The target was a DUF2007 domain-containing protein from unclassified Actinomycetota.

Target sequence: MATKLVQVPVGEDRFQAQILAEACRAAGIHVELITGDDSGVDPVLGIIQGHRLLVRADDVERVRAILRRGGRSSS

Starting minibinder sequence: SPPMPEEEQEAALEKAGRMKRNALAFLRRYVAEGAPPLIFRLSRRFLREYRRMVARRMRRAEPRVRRKALAYLDRALREVERVLAAQ

Co-folded model of the target and the binder:
């Protein structure tokens, strides 16, 4: 089955992007951090537009929750 | 191997200072947002690894400049430890 991938913005700060990507992985979510060095879809766009996470469509809502609150659910 | 060029030392020092500032802002934000301890444990691990990398890359730097760069990172590390101790 083909997996649809979605890019989710994760900010311009490399420290933040790296920590949040690792938090997603610790939650069992497969993510790829696009940092603009020479990996991912377009390294120049990554530098200009900030860092992005490449994630499976089914995981997007879980990833956004982690990016917003570090994984803690709000009531 | 030759001494680290002065321009590279200045850039490394600036990068360490920026890393400290960004880490402190991150910690402040995610403490305020009620983030789980995992976020801060990952922050500690990243900062420790970054500190080791800086110490290695600056082996041939002026000792005073190297110490200053590491002190920036140690300031960020002390803060993440404080946050974890409060958990």

All structures and outcomes described here are computational predictions, and none has been tested experimentally.

## Variant 1: p.Asn22Leu

Asn22, in the binder's first helix, lay against target Asp13 and hydrogen-bonded to it. Under p.Asn22Leu, the predicted interaction was essentially unaffected, and the starting design remained the reference. Leucine only grazed target Asp13 and Phe15. Binder Tyr30 gained a hydrogen bond to target Gln16 but lost contact with Leu20, Leu67 and Arg69. The asparagine's hydrogen bond thus appeared dispensable.

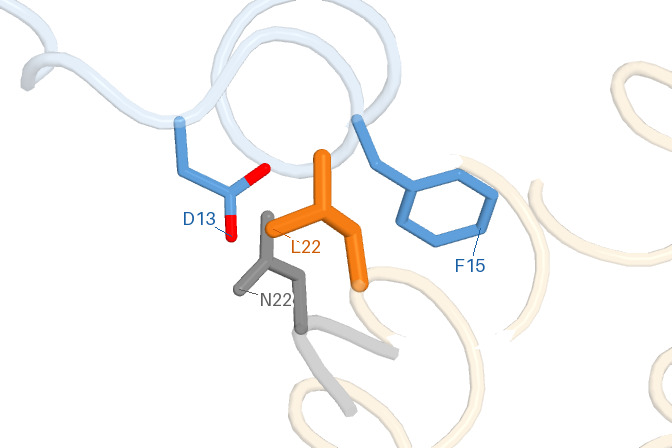
p.Asn22Leu beside target Asp13 and Phe15, with the old side chain in gray, the new in orange and target residues in blue. These views use one predicted model apiece and draw its polar contacts as dashes; the discussion ignores those that don't recur across predictions.

## Variant 2: p.Tyr30Lys

Tyr30, further along that helix, rested on target Leu20, Arg69 and Gly70 and hydrogen-bonded to the Leu67 backbone. Lysine left the modelled hold looser than that of the reference. The variant could not be placed reliably, perhaps because a flexible, positive side chain poorly replaced an aromatic ring next to an arginine.

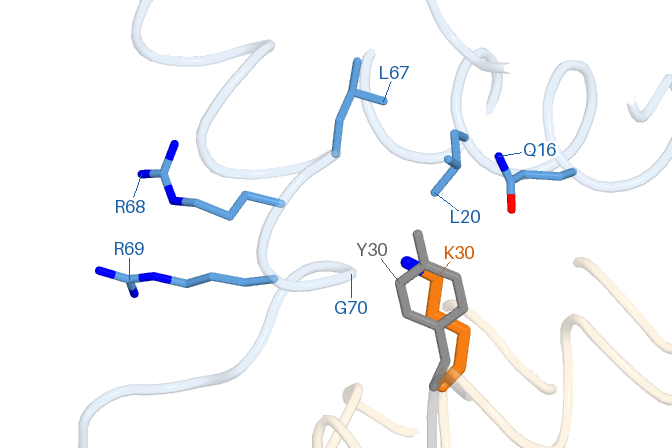
p.Tyr30Lys with target Gln16, Leu20 and Leu67 to Gly70.

## Variant 3: p.Ala35Gly

Ala35, in the loop between the binder's first two helices, only brushed target Arg69, Gly70 and Arg72. With glycine, predicted binding deteriorated sharply. No dependable binding arrangement emerged. Since alanine made so little contact, its methyl group may have mattered chiefly for the shape of the loop.

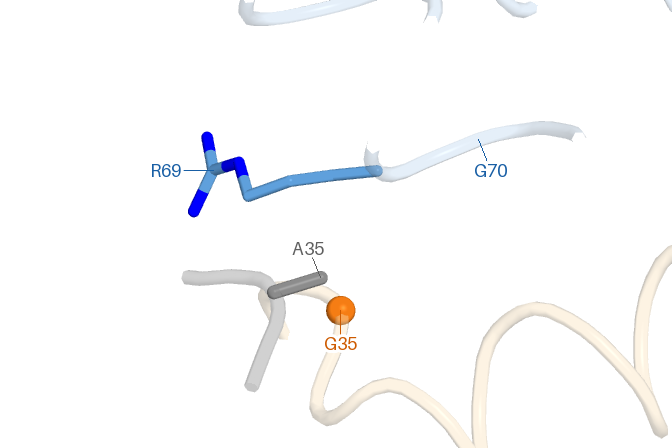
p.Ala35Gly near target Arg69 and Gly70.

## Variant 4: p.Asn22Glu

Binder Asn22, the hydrogen-bonding partner of target Asp13, was next replaced by glutamate. The computed effect on binding was favorable, and this variant became the reference. Glutamate still lay against Asp13 and also hydrogen-bonded to the backbone of target Arg14 and Phe15. Backbone amides suit a carboxylate, and these bonds probably outweighed the nearby like charge. Meanwhile, binder Tyr30 lost contact with target Leu20 and Leu67, and binder Pro36 with Gly70.

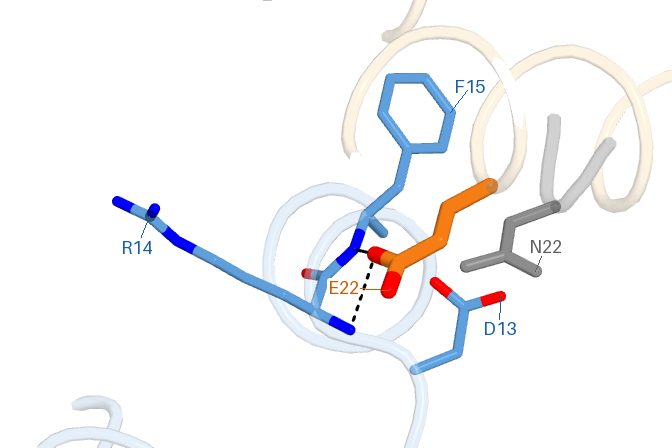
p.Asn22Glu with target Asp13, Arg14 and Phe15.

## Variant 5: p.Ala35Tyr

In the new reference, binder Ala35 lightly touched target Gly70 and Arg72. After substitution with tyrosine, predicted binding was much poorer. The tyrosine nevertheless lay against target Arg69 and Gly70 and hydrogen-bonded to the Gly70 backbone. These added contacts did not explain the loss, although the loop may have been sensitive to side-chain size in either direction.

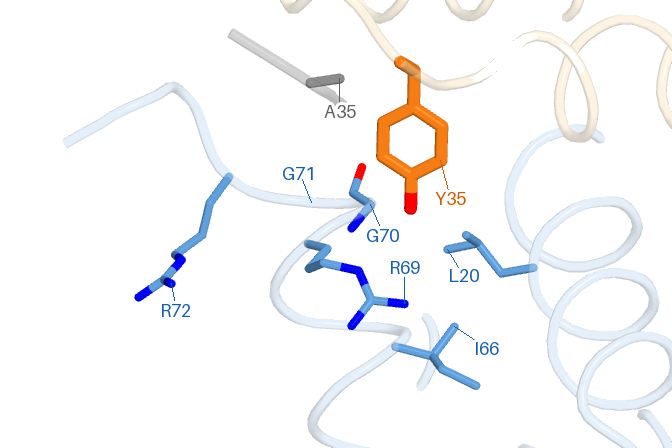
p.Ala35Tyr among target Leu20, Ile66 and Arg69 to Arg72.

## Variant 6: p.Ile39Leu

Ile39, in the binder's second helix, sat against target Gly70. Under p.Ile39Leu, the modelled interaction was strongly disfavored. The variant's position on the target was uncertain. As the two residues are isomers, the difference probably lay in how their branching fitted the surroundings.

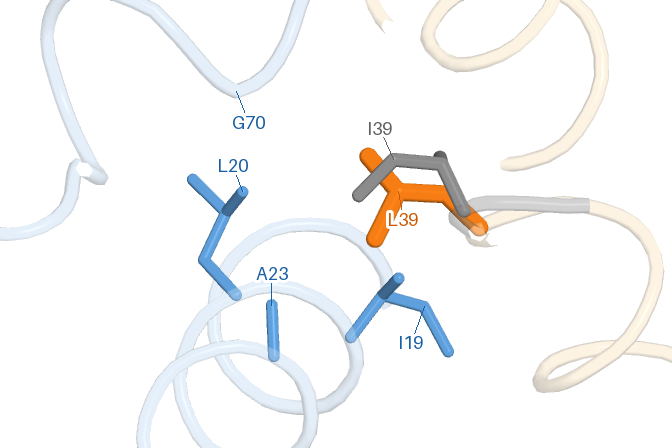
p.Ile39Leu, laid onto the earlier design's pose, with target Ile19, Leu20, Ala23 and Gly70.

## Variant 7: p.Pro37Ala, p.Glu62Arg and p.Arg82Lys

Binder Pro37 (second helix), Glu62 (a loop) and Arg82 (third helix) had no persistent contact with the target. Replacing them with alanine, arginine and lysine left the predicted hold about as it was, and the reference was kept. The new side chains also stayed clear of the target, which plausibly explained the indifference.

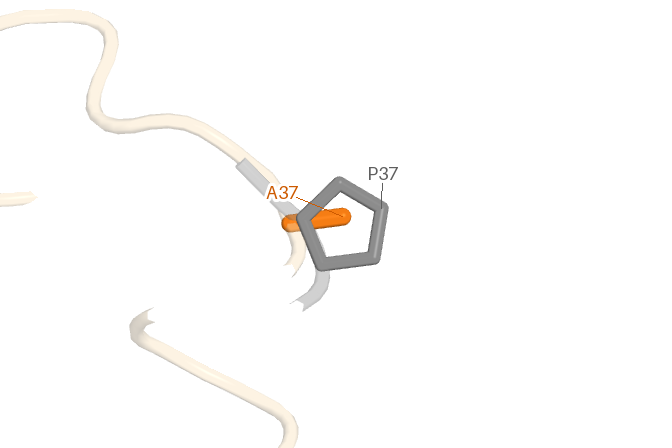
p.Pro37Ala, with no target residue close enough to be drawn.

## Variant 8: p.Pro37Ala, p.Ile39Leu and p.Leu42Ile

In the binder's second helix, Pro37 made no lasting contact, Ile39 met target Gly70, and Leu42 met target Glu22 and Ala23. With the three substitutions together, computed binding improved, and all were carried into the new reference. Ala37 remained out of contact, while Leu39 and Ile42 kept their predecessors' partners and both reached target Ile19. Binder Phe26 and Tyr30 gained packing against target Leu20, and Tyr30 recovered its bond to the Leu67 backbone.

Because p.Ile39Leu alone had fared so poorly, its effect evidently depended on its neighbors. Complementary branching at positions 39 and 42 was one possibility, but no single substitution could be credited.

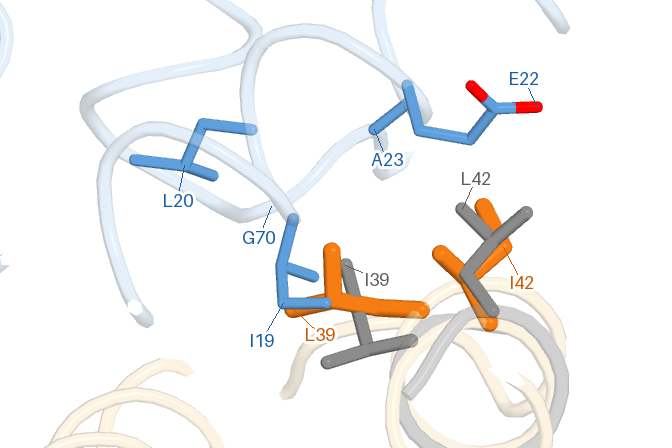
p.Leu42Ile and p.Ile39Leu with target Ile19, Leu20, Glu22, Ala23 and Gly70.

## Variant 9: p.Ala23Val

Ala23, in the binder's first helix, contacted target Phe15. The predicted effect of valine was beneficial, and the variant became the reference. Valine met the same ring, presumably covering it with more nonpolar surface. Hydrogen bonds also appeared between binder Arg29 and the target Leu67 backbone, and between the binder Glu33 backbone and target Arg72.

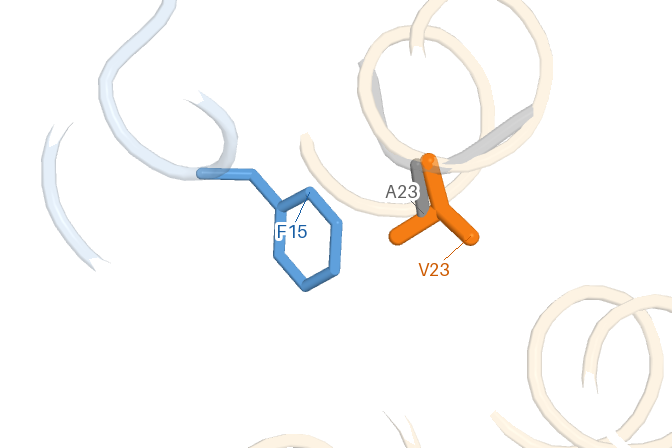
p.Ala23Val beside target Phe15.

## Variant 10: p.Glu33Phe

Glu33, at the end of the binder's first helix, bonded to target Arg72 through its backbone. After p.Glu33Phe, modelled binding deteriorated relative to the reference. The ring settled against target Arg68 and Arg69, but the Arg72 bond disappeared. Binder Phe26, Arg29 and Ala35 also lost their respective contacts with target Leu20, Leu67 and Gly70, suggesting that the ring had disturbed the surrounding fit.

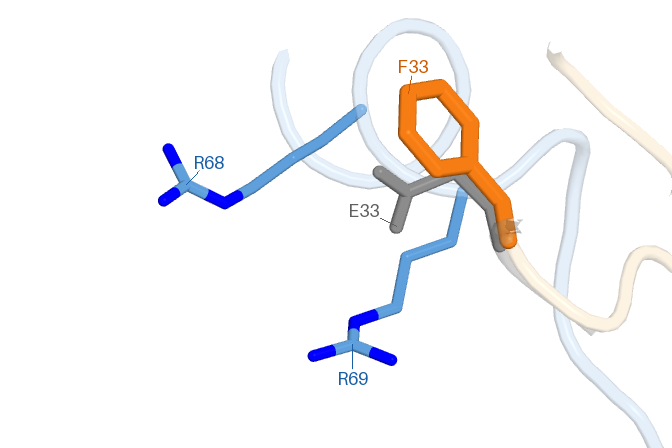
p.Glu33Phe with target Arg68 and Arg69.

## Variant 11: p.Leu38Thr

Leu38, in the binder's second helix, made only marginal contact with target Ala26. With threonine, the predicted interaction was heavily disfavored. Threonine had no stable target contact, binder Arg29 lost its bond to target Gln16, and the backbone bond to target Arg72 shifted from binder Glu33 to Gly34. These changes hardly accounted for so large a loss; threonine's lower helix propensity may have contributed.

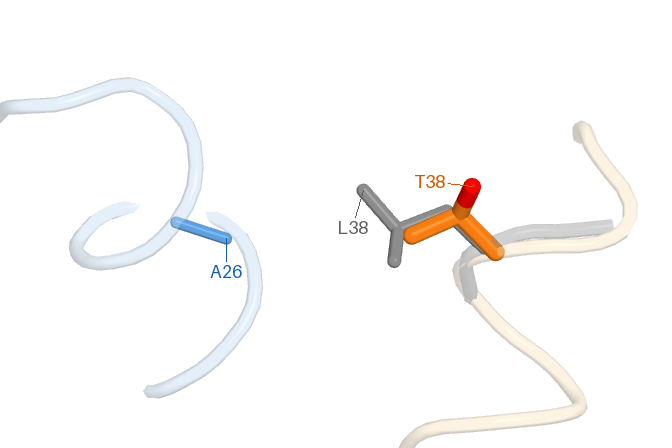
p.Leu38Thr near target Ala26.

## Variant 12: p.Pro36Asp

Pro36, in the binder's loop, lay along target Gly70, Gly71 and Arg72. Aspartate left the computed hold weaker than that of the reference. It only skimmed those residues, suggesting that proline's rigid, nonpolar ring suited this glycine-rich stretch better than a charge did, despite the nearby arginine.

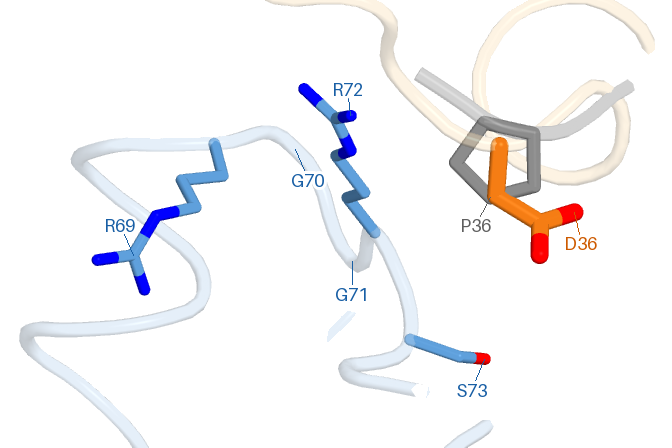
p.Pro36Asp along target Arg69 to Ser73.

## Variant 13: p.Ala35Ser

Binder Ala35 now rested against target Gly70. With serine, predicted binding fell far below that of the reference. No trustworthy placement was obtained. Together with glycine and tyrosine, this suggested that the loop required alanine's particular size and nonpolar character.

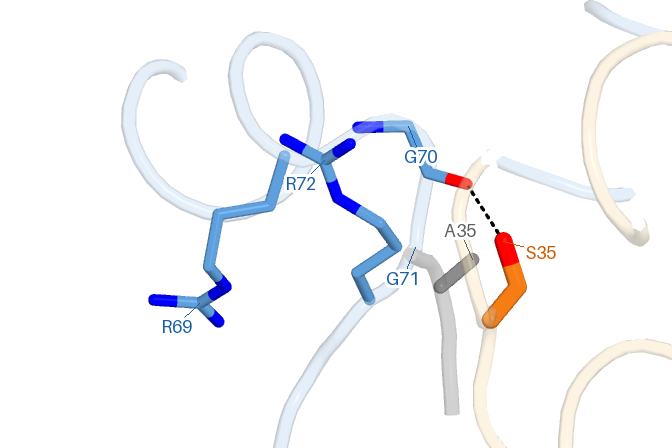
p.Ala35Ser with target Arg69 to Arg72.

## Variant 14: p.Phe26Lys, p.Glu33Val and p.Ile39Met (Leu39 in the reference)

Binder Phe26 contacted target Phe15, Gln16, Ile19 and Leu20, the Glu33 backbone bonded to Arg72, and Leu39 met Ile19 and Gly70. The modelled effect of lysine, valine and methionine at these positions was severely detrimental. The complex could not be predicted with confidence. A charge on the largely hydrophobic patch was a plausible cause, though the substitutions were not separated.

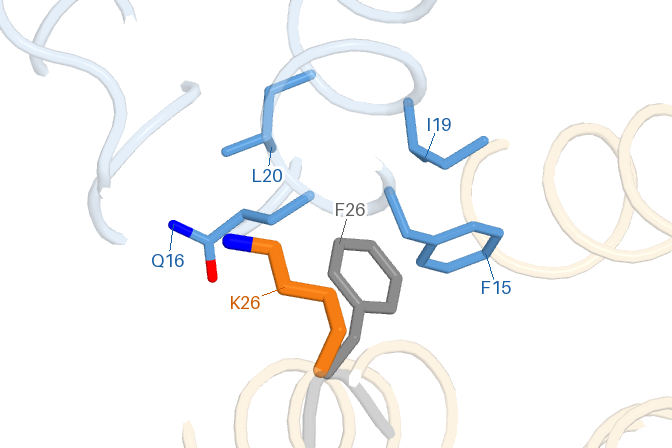
p.Phe26Lys, laid onto the earlier design's pose, with target Phe15, Gln16, Ile19 and Leu20.

## Variant 15: p.Glu22Ile, p.Phe26Tyr and p.Ile42Ala

Binder Glu22 bonded to the backbone of target Arg14 and Phe15, Phe26 covered the hydrophobic patch, and Ile42 touched target Ile19, Glu22 and Ala23. After these substitutions, predicted binding deteriorated greatly. The binding geometry was unreliable. Lost hydrogen bonds, an added hydroxyl and reduced packing could each have contributed.

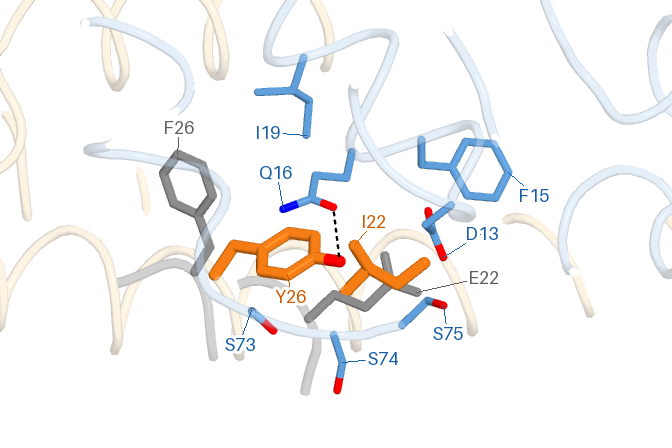
p.Phe26Tyr and p.Glu22Ile with target Asp13, Phe15, Gln16, Ile19 and Ser73 to Ser75.

## Variant 16: p.Phe26Tyr, p.Ala35Glu and p.Leu47Lys

Binder Phe26 and Leu47, from the first and second helices, both contacted target Phe15, while Ala35 met Gly70. Under this combination, the computed interaction was markedly disfavored. No convincing complex resulted. Each substitution added polarity at a nonpolar contact, but their individual costs remained unknown.

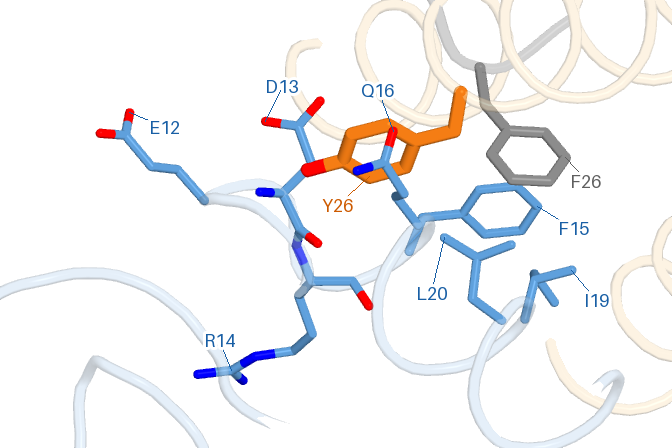
p.Phe26Tyr, laid onto the earlier design's pose, with target Glu12 to Gln16, Ile19 and Leu20.

## Requirements of the target

The best design was variant 9, which carried p.Asn22Glu, p.Ala23Val, p.Pro37Ala, p.Ile39Leu and p.Leu42Ile. It was predicted to bind far better than the starting design, with a confidently modelled interface.

Final sequence: SPPMPEEEQEAALEKAGRMKREVLAFLRRYVAEGAPALLFRISRRFLREYRRMVARRMRRAEPRVRRKALAYLDRALREVERVLAAQ

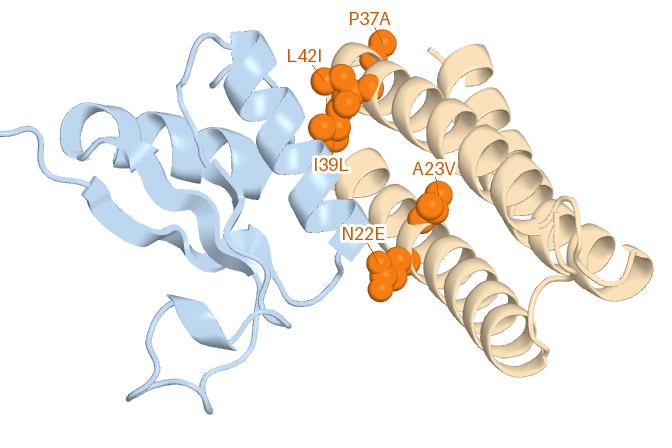
The final complex, with the target in pale blue, the binder in pale orange and side chains differing from the start as orange spheres.

The predictions favored nonpolar coverage of target Phe15, Ile19 and Leu20. Binder Met19, Val23, Phe26, Phe46 and Leu47 surrounded Phe15, together with Ser43, while Phe26, Leu39, Ile42 and Phe46 covered Ile19. Leucine at position 39 was favored only in the company of Ala37 and Ile42. At the edges, the models preferred a carboxylate at binder position 22, reaching the backbone of target Arg14 and Phe15, and tyrosine at position 30, spanning target Leu20 and the Leu67 backbone.

Against target Gly70 to Arg72, the predictions favored a compact binder loop with Ala35 and Pro36, flanked by Glu33 and Leu38. They argued against replacing these residues, particularly Ala35 and Leu38, and against lysine at position 30. Added polarity on the hydrophobic face was also disfavored, although that evidence came only from combined substitutions.